Engineer: The target is a DUF2188 domain-containing protein from Actinokineospora, possibly just one domain of it.

Target sequence: MFEPILANYTRDGDDWKVEVTGGDEVLTATAPGLIAARDQADQLAERIAPGDQPRTVVHTLDGDALGFTTAYLTARLATPPPGPPPATDEATTA

Starting nanobody: QVQLQESGGGLVQAGGSLRLSCAVSGSVFGIVILDWYRQAPGKQRELVASLILGSHKNYADSVKGRFTITRDNAKNTVYLQMNSLKPEDTAVYYCHADRVDEGLGGALVSYWGQGTQVTVSS

Where is the site?

Analyst: It spans a target strand around V57 and helical surfaces carrying R38, D42 and the stretch from A65 to L77. Numbering is sequential along each chain, not by an antibody scheme. All structures and outcomes here are computed predictions about the interface, not measurements.

Engineer: Each variant edits the binder's baseline, the best design so far. What does D35S/A107T/S110G do?

Analyst: It scores far below the start, with no reliable pose. The edits remove D35's salt bridge to target R76 and S110's side-chain hydrogen bond to target R38. Either loss might matter, but their effects can't be separated from A107T.

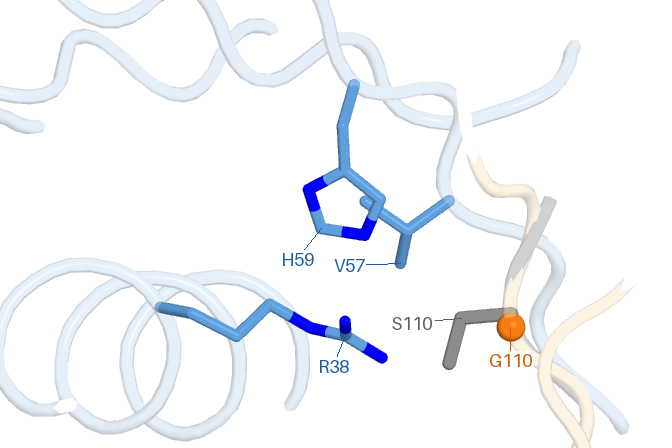
S110G laid onto the earlier pose near target R38, V57 and H59, with the old side chain gray, the new orange and target residues blue. The close-ups each come from a single predicted structure, whose polar contacts are dashed; the text follows the consensus of the predictions, so the two can differ.

Engineer: And I52R, in CDR2?

Analyst: Predicted affinity is lower. Isoleucine packs against target R76 and L77, while arginine hydrogen-bonds to their backbones and packs only on L77. Binder I33 and H56 also lose packing, which may outweigh the new bonds.

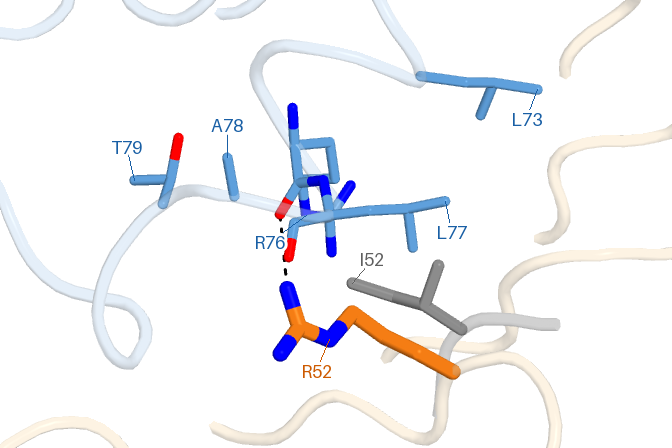
I52R beside target L73, R76 and L77.

Engineer: What about H96I, in CDR3?

Analyst: The calculation favors it, and it becomes the baseline. Histidine hydrogen-bonds to target R38, which isoleucine only grazes, and binder S110 switches its hydrogen bond from R38 to target H59. That rearrangement may help, though the contacts don't clearly explain the gain.

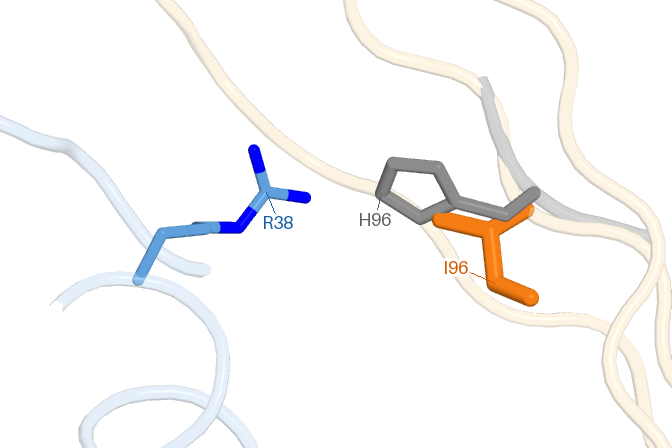
H96I beside target R38.

Engineer: How does D98W fare in the same loop?

Analyst: It is predicted to bind much more weakly. Tryptophan packs against target R38, H59 and Y72 but gives up aspartate's salt bridge to R38. Bulk apparently cannot replace that charge pairing.

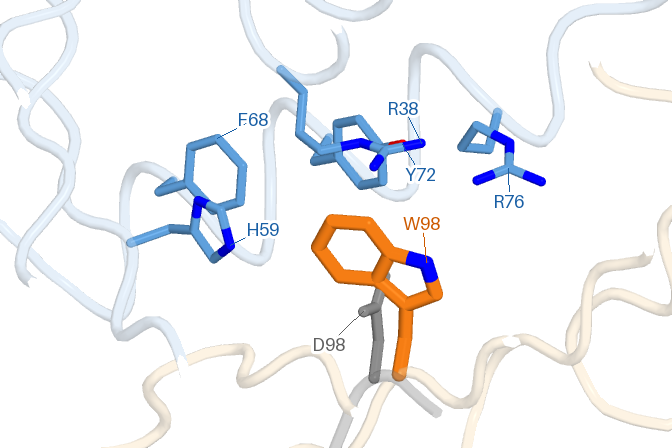
D98W among target R38, H59 and Y72.

Engineer: And I33A/D98E/L108I?

Analyst: That is strongly disfavored by the calculation. Glutamate bridges both R38 and R76 on the target, but alanine gives up I33's packing on target Y72, L73 and R76, and I108 trades Y72 for H59. Lost helix packing is a plausible cost, though no edit is isolated.

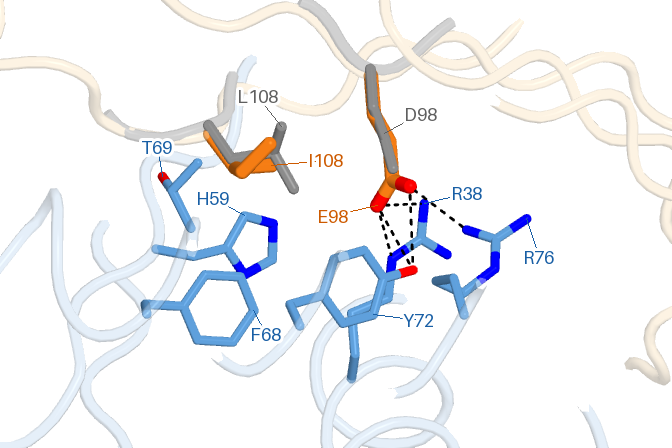
L108I and D98E near target R38, H59, Y72 and R76.

Engineer: What does L53F do in CDR2?

Analyst: It scores level with the baseline and isn't kept. Both side chains rest on target L77, so the ring seems to add little.

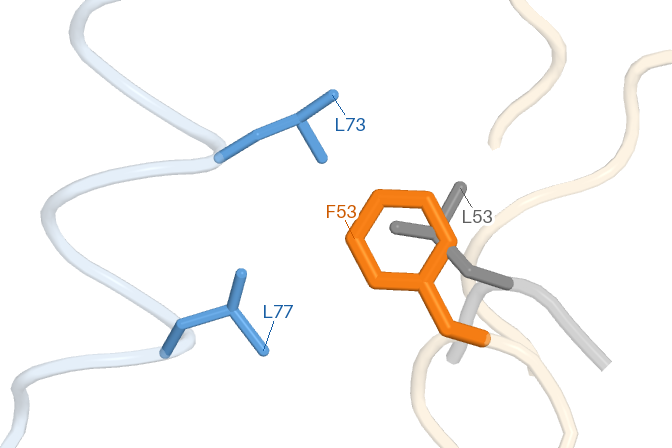
L53F beside target L73 and L77.

Engineer: How about I33L/D98T/G106N?

Analyst: Predicted affinity is far lower. Leucine keeps I33's packing partners, and N106 keeps the backbone hydrogen bond to target T69. Threonine reduces the salt bridge with target R38 to a hydrogen bond, making the lost charge the likeliest suspect.

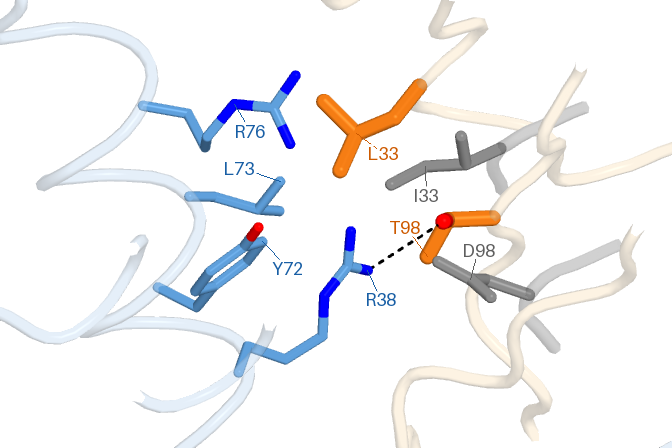
I33L and D98T near target R38, Y72, L73 and R76.

Engineer: And I33Q/D98W/V109Y?

Analyst: This falls far below the baseline, and its pose is too uncertain to read. D98W is already costly alone, so little can be said about making I33 polar or enlarging V109, which normally lies against target V58.

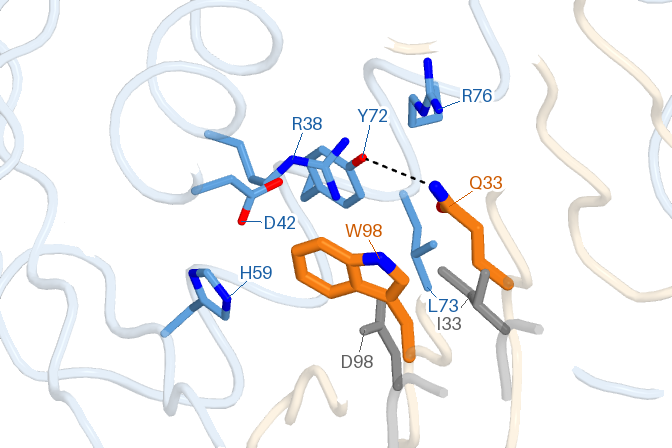
I33Q and D98W near target R38, Y72, L73 and R76.

Engineer: What happens with D35S/D98E/G105K?

Analyst: The variant is predicted to bind more weakly. E98 preserves the bridge to target R38, and position 105 remains peripheral. Target R76, however, loses both its salt bridge with D35 and its packing with I33, probably the main cost.

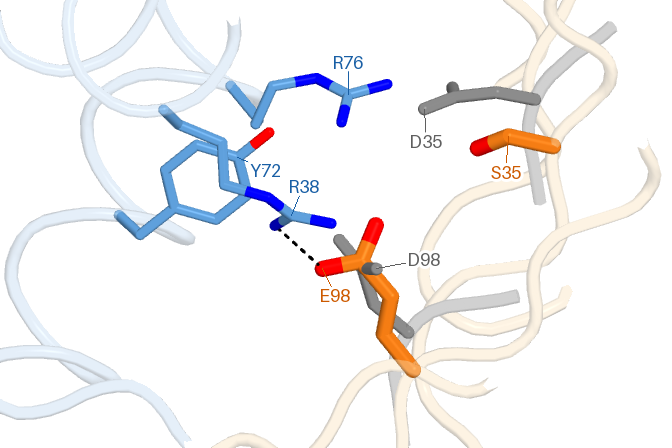
D98E and D35S near target R38, Y72 and R76.

Engineer: And S110D alone, in CDR3?

Analyst: The calculation disfavors it. Aspartate gains a salt bridge to target R38 and still bonds to H59, but it sits near the target's negative D42 and loses serine's backbone pairing with V57. Repulsion may offset the new bridge.

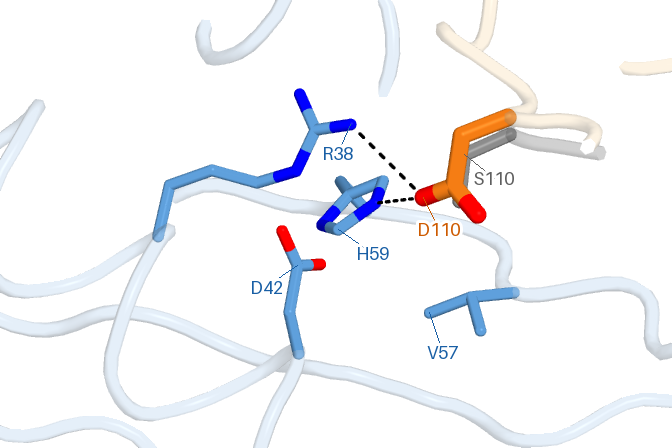
S110D among target R38, D42, V57 and H59.

Engineer: What about S50N, in CDR2?

Analyst: Predicted affinity is essentially unchanged, so serine stays. Its hydrogen bond to target R76 gives way to a glancing contact, suggesting that this bond is dispensable.

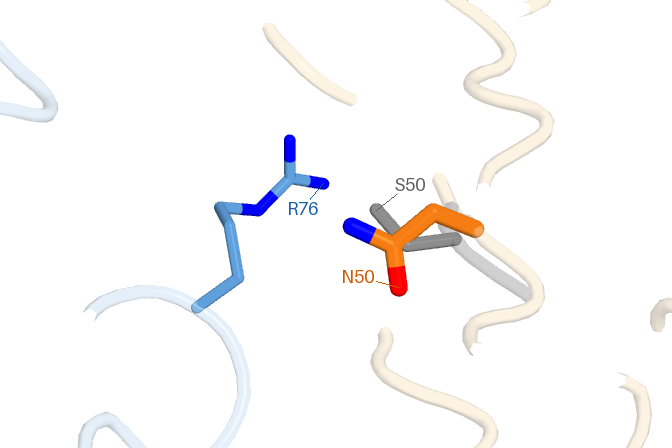
S50N near target R76, with the old binder laid onto the new pose.

Engineer: How does I33V/S50G/I52H do?

Analyst: It scores well below the baseline, by a large margin. Histidine keeps position 52 against target R76 and L77, but glycine loses the R76 hydrogen bond and valine hardly reaches L73 or R76. Since S50N sheds that bond harmlessly, the shortened residue 33 is the more likely cause.

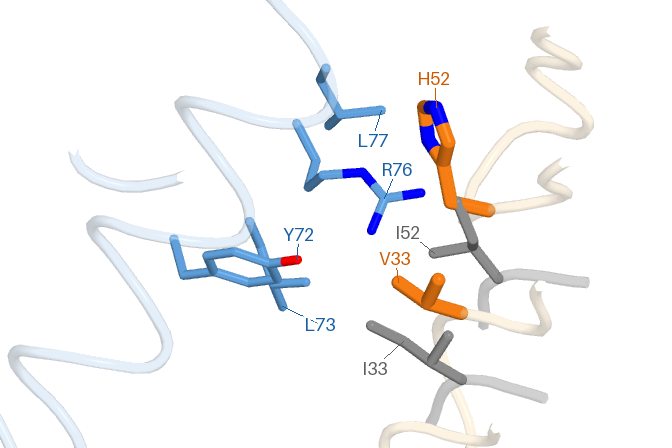
I52H and I33V near target Y72, L73, R76 and L77.

Engineer: And I33A/I52V/S110D?

Analyst: Much weaker binding is predicted. Valine retains I52's partners, but alanine again loses the helix packing. D110 keeps its backbone pairing with target V57 this time, yet still lies near D42. Lost packing plausibly compounds an edit already disfavored alone.

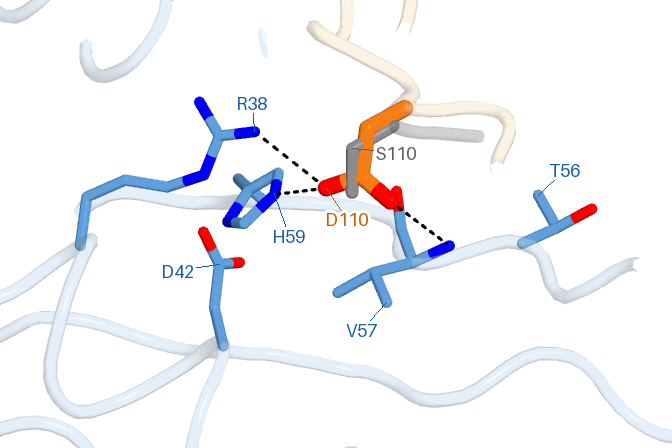
S110D near target R38, D42, V57 and H59.

Engineer: What about I52K/L53N/Y111I?

Analyst: It is predicted to bind more tightly, and all three edits join H96I in the baseline. Lysine packs on target L77 and hydrogen-bonds to R76's backbone, despite the like charge nearby. N53 largely lets go of L77, and residue 111 shifts from target T56 to P54.

Binder I33 trades target Y72 for L77, while framework R45 and W112 gain packing on target D39 and A45, respectively. The interface may settle better as a whole, but no single edit can take credit, especially as arginine at 52 is disfavored alone.

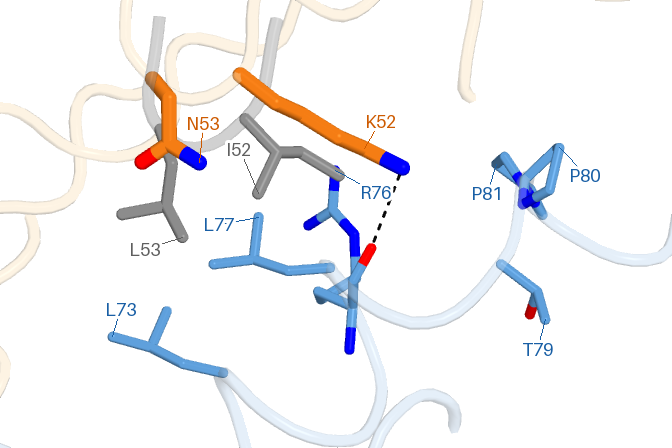
I52K and L53N near target L73, R76 and L77.

Engineer: And V109M, in CDR3?

Analyst: It scores below the new baseline. Both side chains pack on target V58, so the contacts don't explain it. Valine's branched shape may better suit a segment paired with a strand.

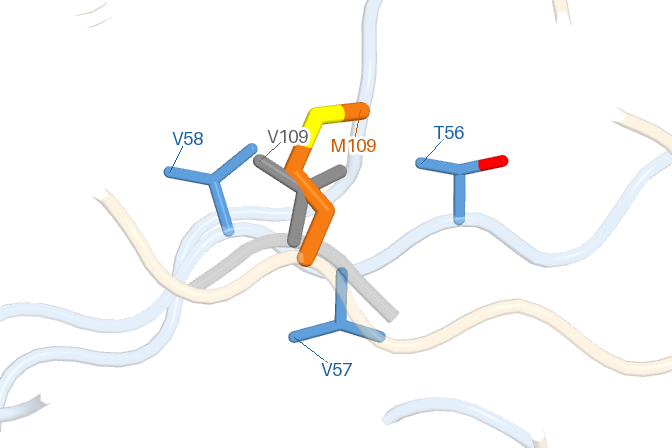
V109M beside target T56, V57 and V58.

Engineer: What does I33F/D35M/A107P do?

Analyst: The calculation disfavors it heavily. Proline gains packing on target A65, but phenylalanine loses L77 and methionine cannot form D35's bridge to R76. Binder R45 also loses its bridges to target D39 and D42, so lost charge pairing probably contributes.

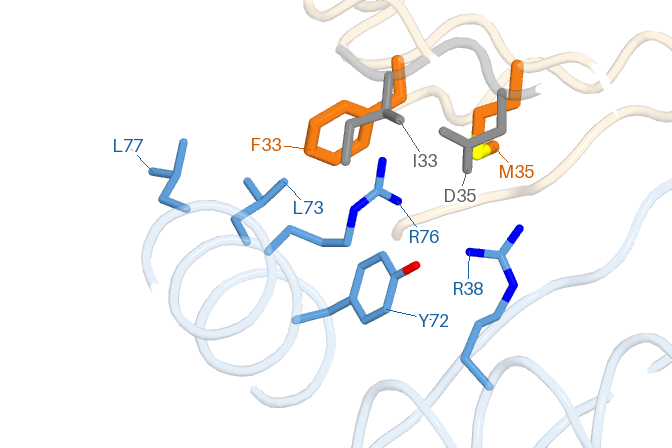
I33F and D35M near target L73, R76 and L77.

Engineer: How about K52I/G105E/G106D?

Analyst: Predicted affinity is lower. Isoleucine restores packing on target R76 but drops lysine's bond to its backbone. E105 remains peripheral, and D106 keeps the backbone bond to target T69. The cost could lie in the reversion or in replacing two flexible glycines with acids.

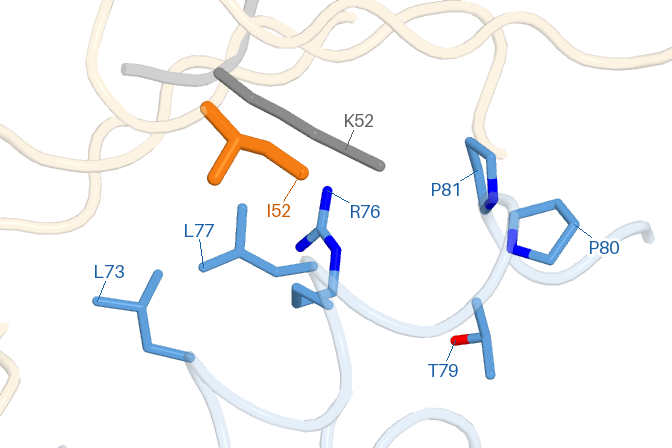
K52I near target L73, R76 and L77.

Engineer: And D35N/S50K/S110N?

Analyst: It scores far below the baseline and yields no trustworthy pose. Removing D35's charge while adding lysine near target R76 could turn attraction into repulsion. That is conjecture, and S110N also alters a residue paired with the target strand.

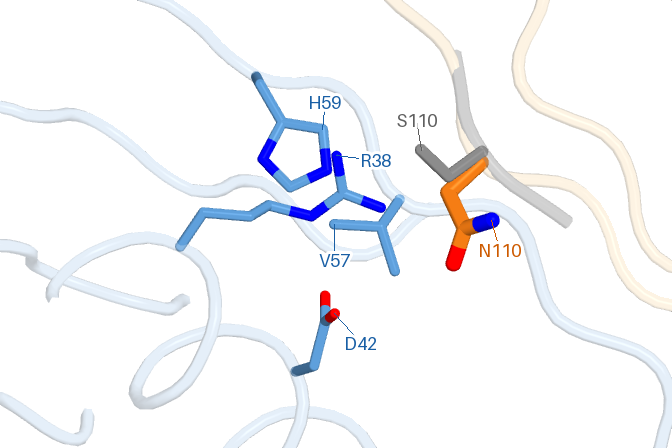
S110N near target R38, D42, V57 and H59.

Engineer: What about N58R/G105T/A107Y?

Analyst: This is predicted to bind more weakly. Binder residue 58 makes no lasting contact either way, and T105 only brushes the target. Tyrosine adds packing on target V58 and A65, but binder I33 loses target L73 and R45 loses packing on D39. The added bulk may shift the fit.

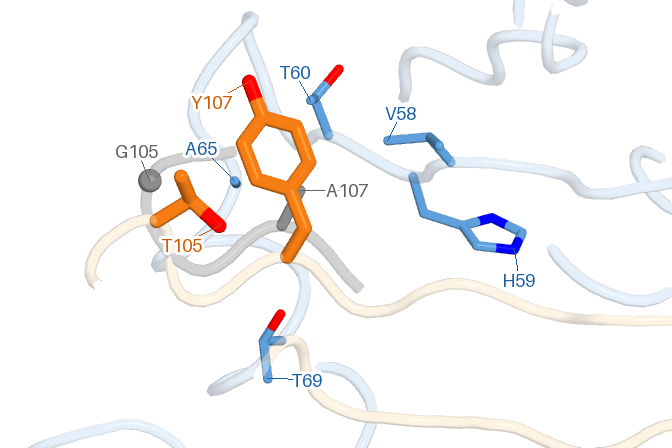
A107Y and G105T near target V58, A65 and T69.

Engineer: Which design comes out best overall?

Analyst: The one carrying I52K/L53N/H96I/Y111I, which scores above the start and has a confidently predicted interface.

Final sequence: QVQLQESGGGLVQAGGSLRLSCAVSGSVFGIVILDWYRQAPGKQRELVASLKNGSHKNYADSVKGRFTITRDNAKNTVYLQMNSLKPEDTAVYYCIADRVDEGLGGALVSIWGQGTQVTVSS

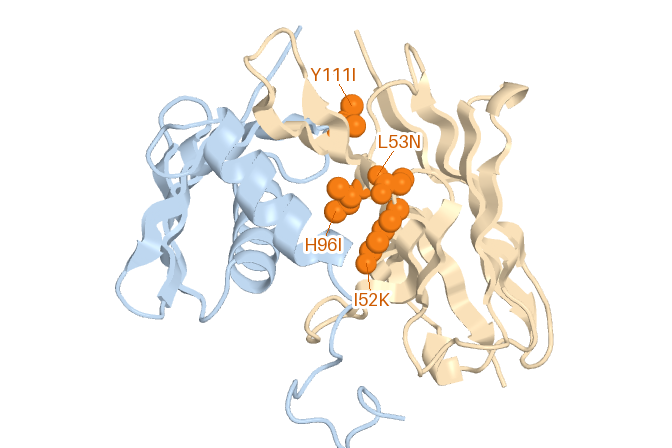
The final complex, with the target pale blue, the binder pale orange and side chains that differ from the start as orange spheres.

Engineer: So what does this target want from a binder?

Analyst: The predictions favor acidic residues at binder positions 98 and 35, facing target R38 and R76. The evidence is firmer at 98, since 35 only changes alongside other edits. They also favor isoleucine at 33 against the target helix, though again from combined edits.

In CDR3, the favored design uses L108 and S110 for backbone pairing with target H59 and V57, with leucine packing on F68, T69 and Y72, and compact V109 on V58. Framework R45 pairs with target D39 and D42, while W112 packs alongside the strand. Isoleucine is favored over histidine at 96, and K52, N53 and I111 are supported as a set. Positions 50 and 53 tolerate some change.

The predictions argue against neutralizing either acid, shrinking residue 33, placing an acid at 110 near target D42, or using arginine at 52 or methionine at 109. Extra contacts from a larger side chain don't by themselves raise predicted affinity.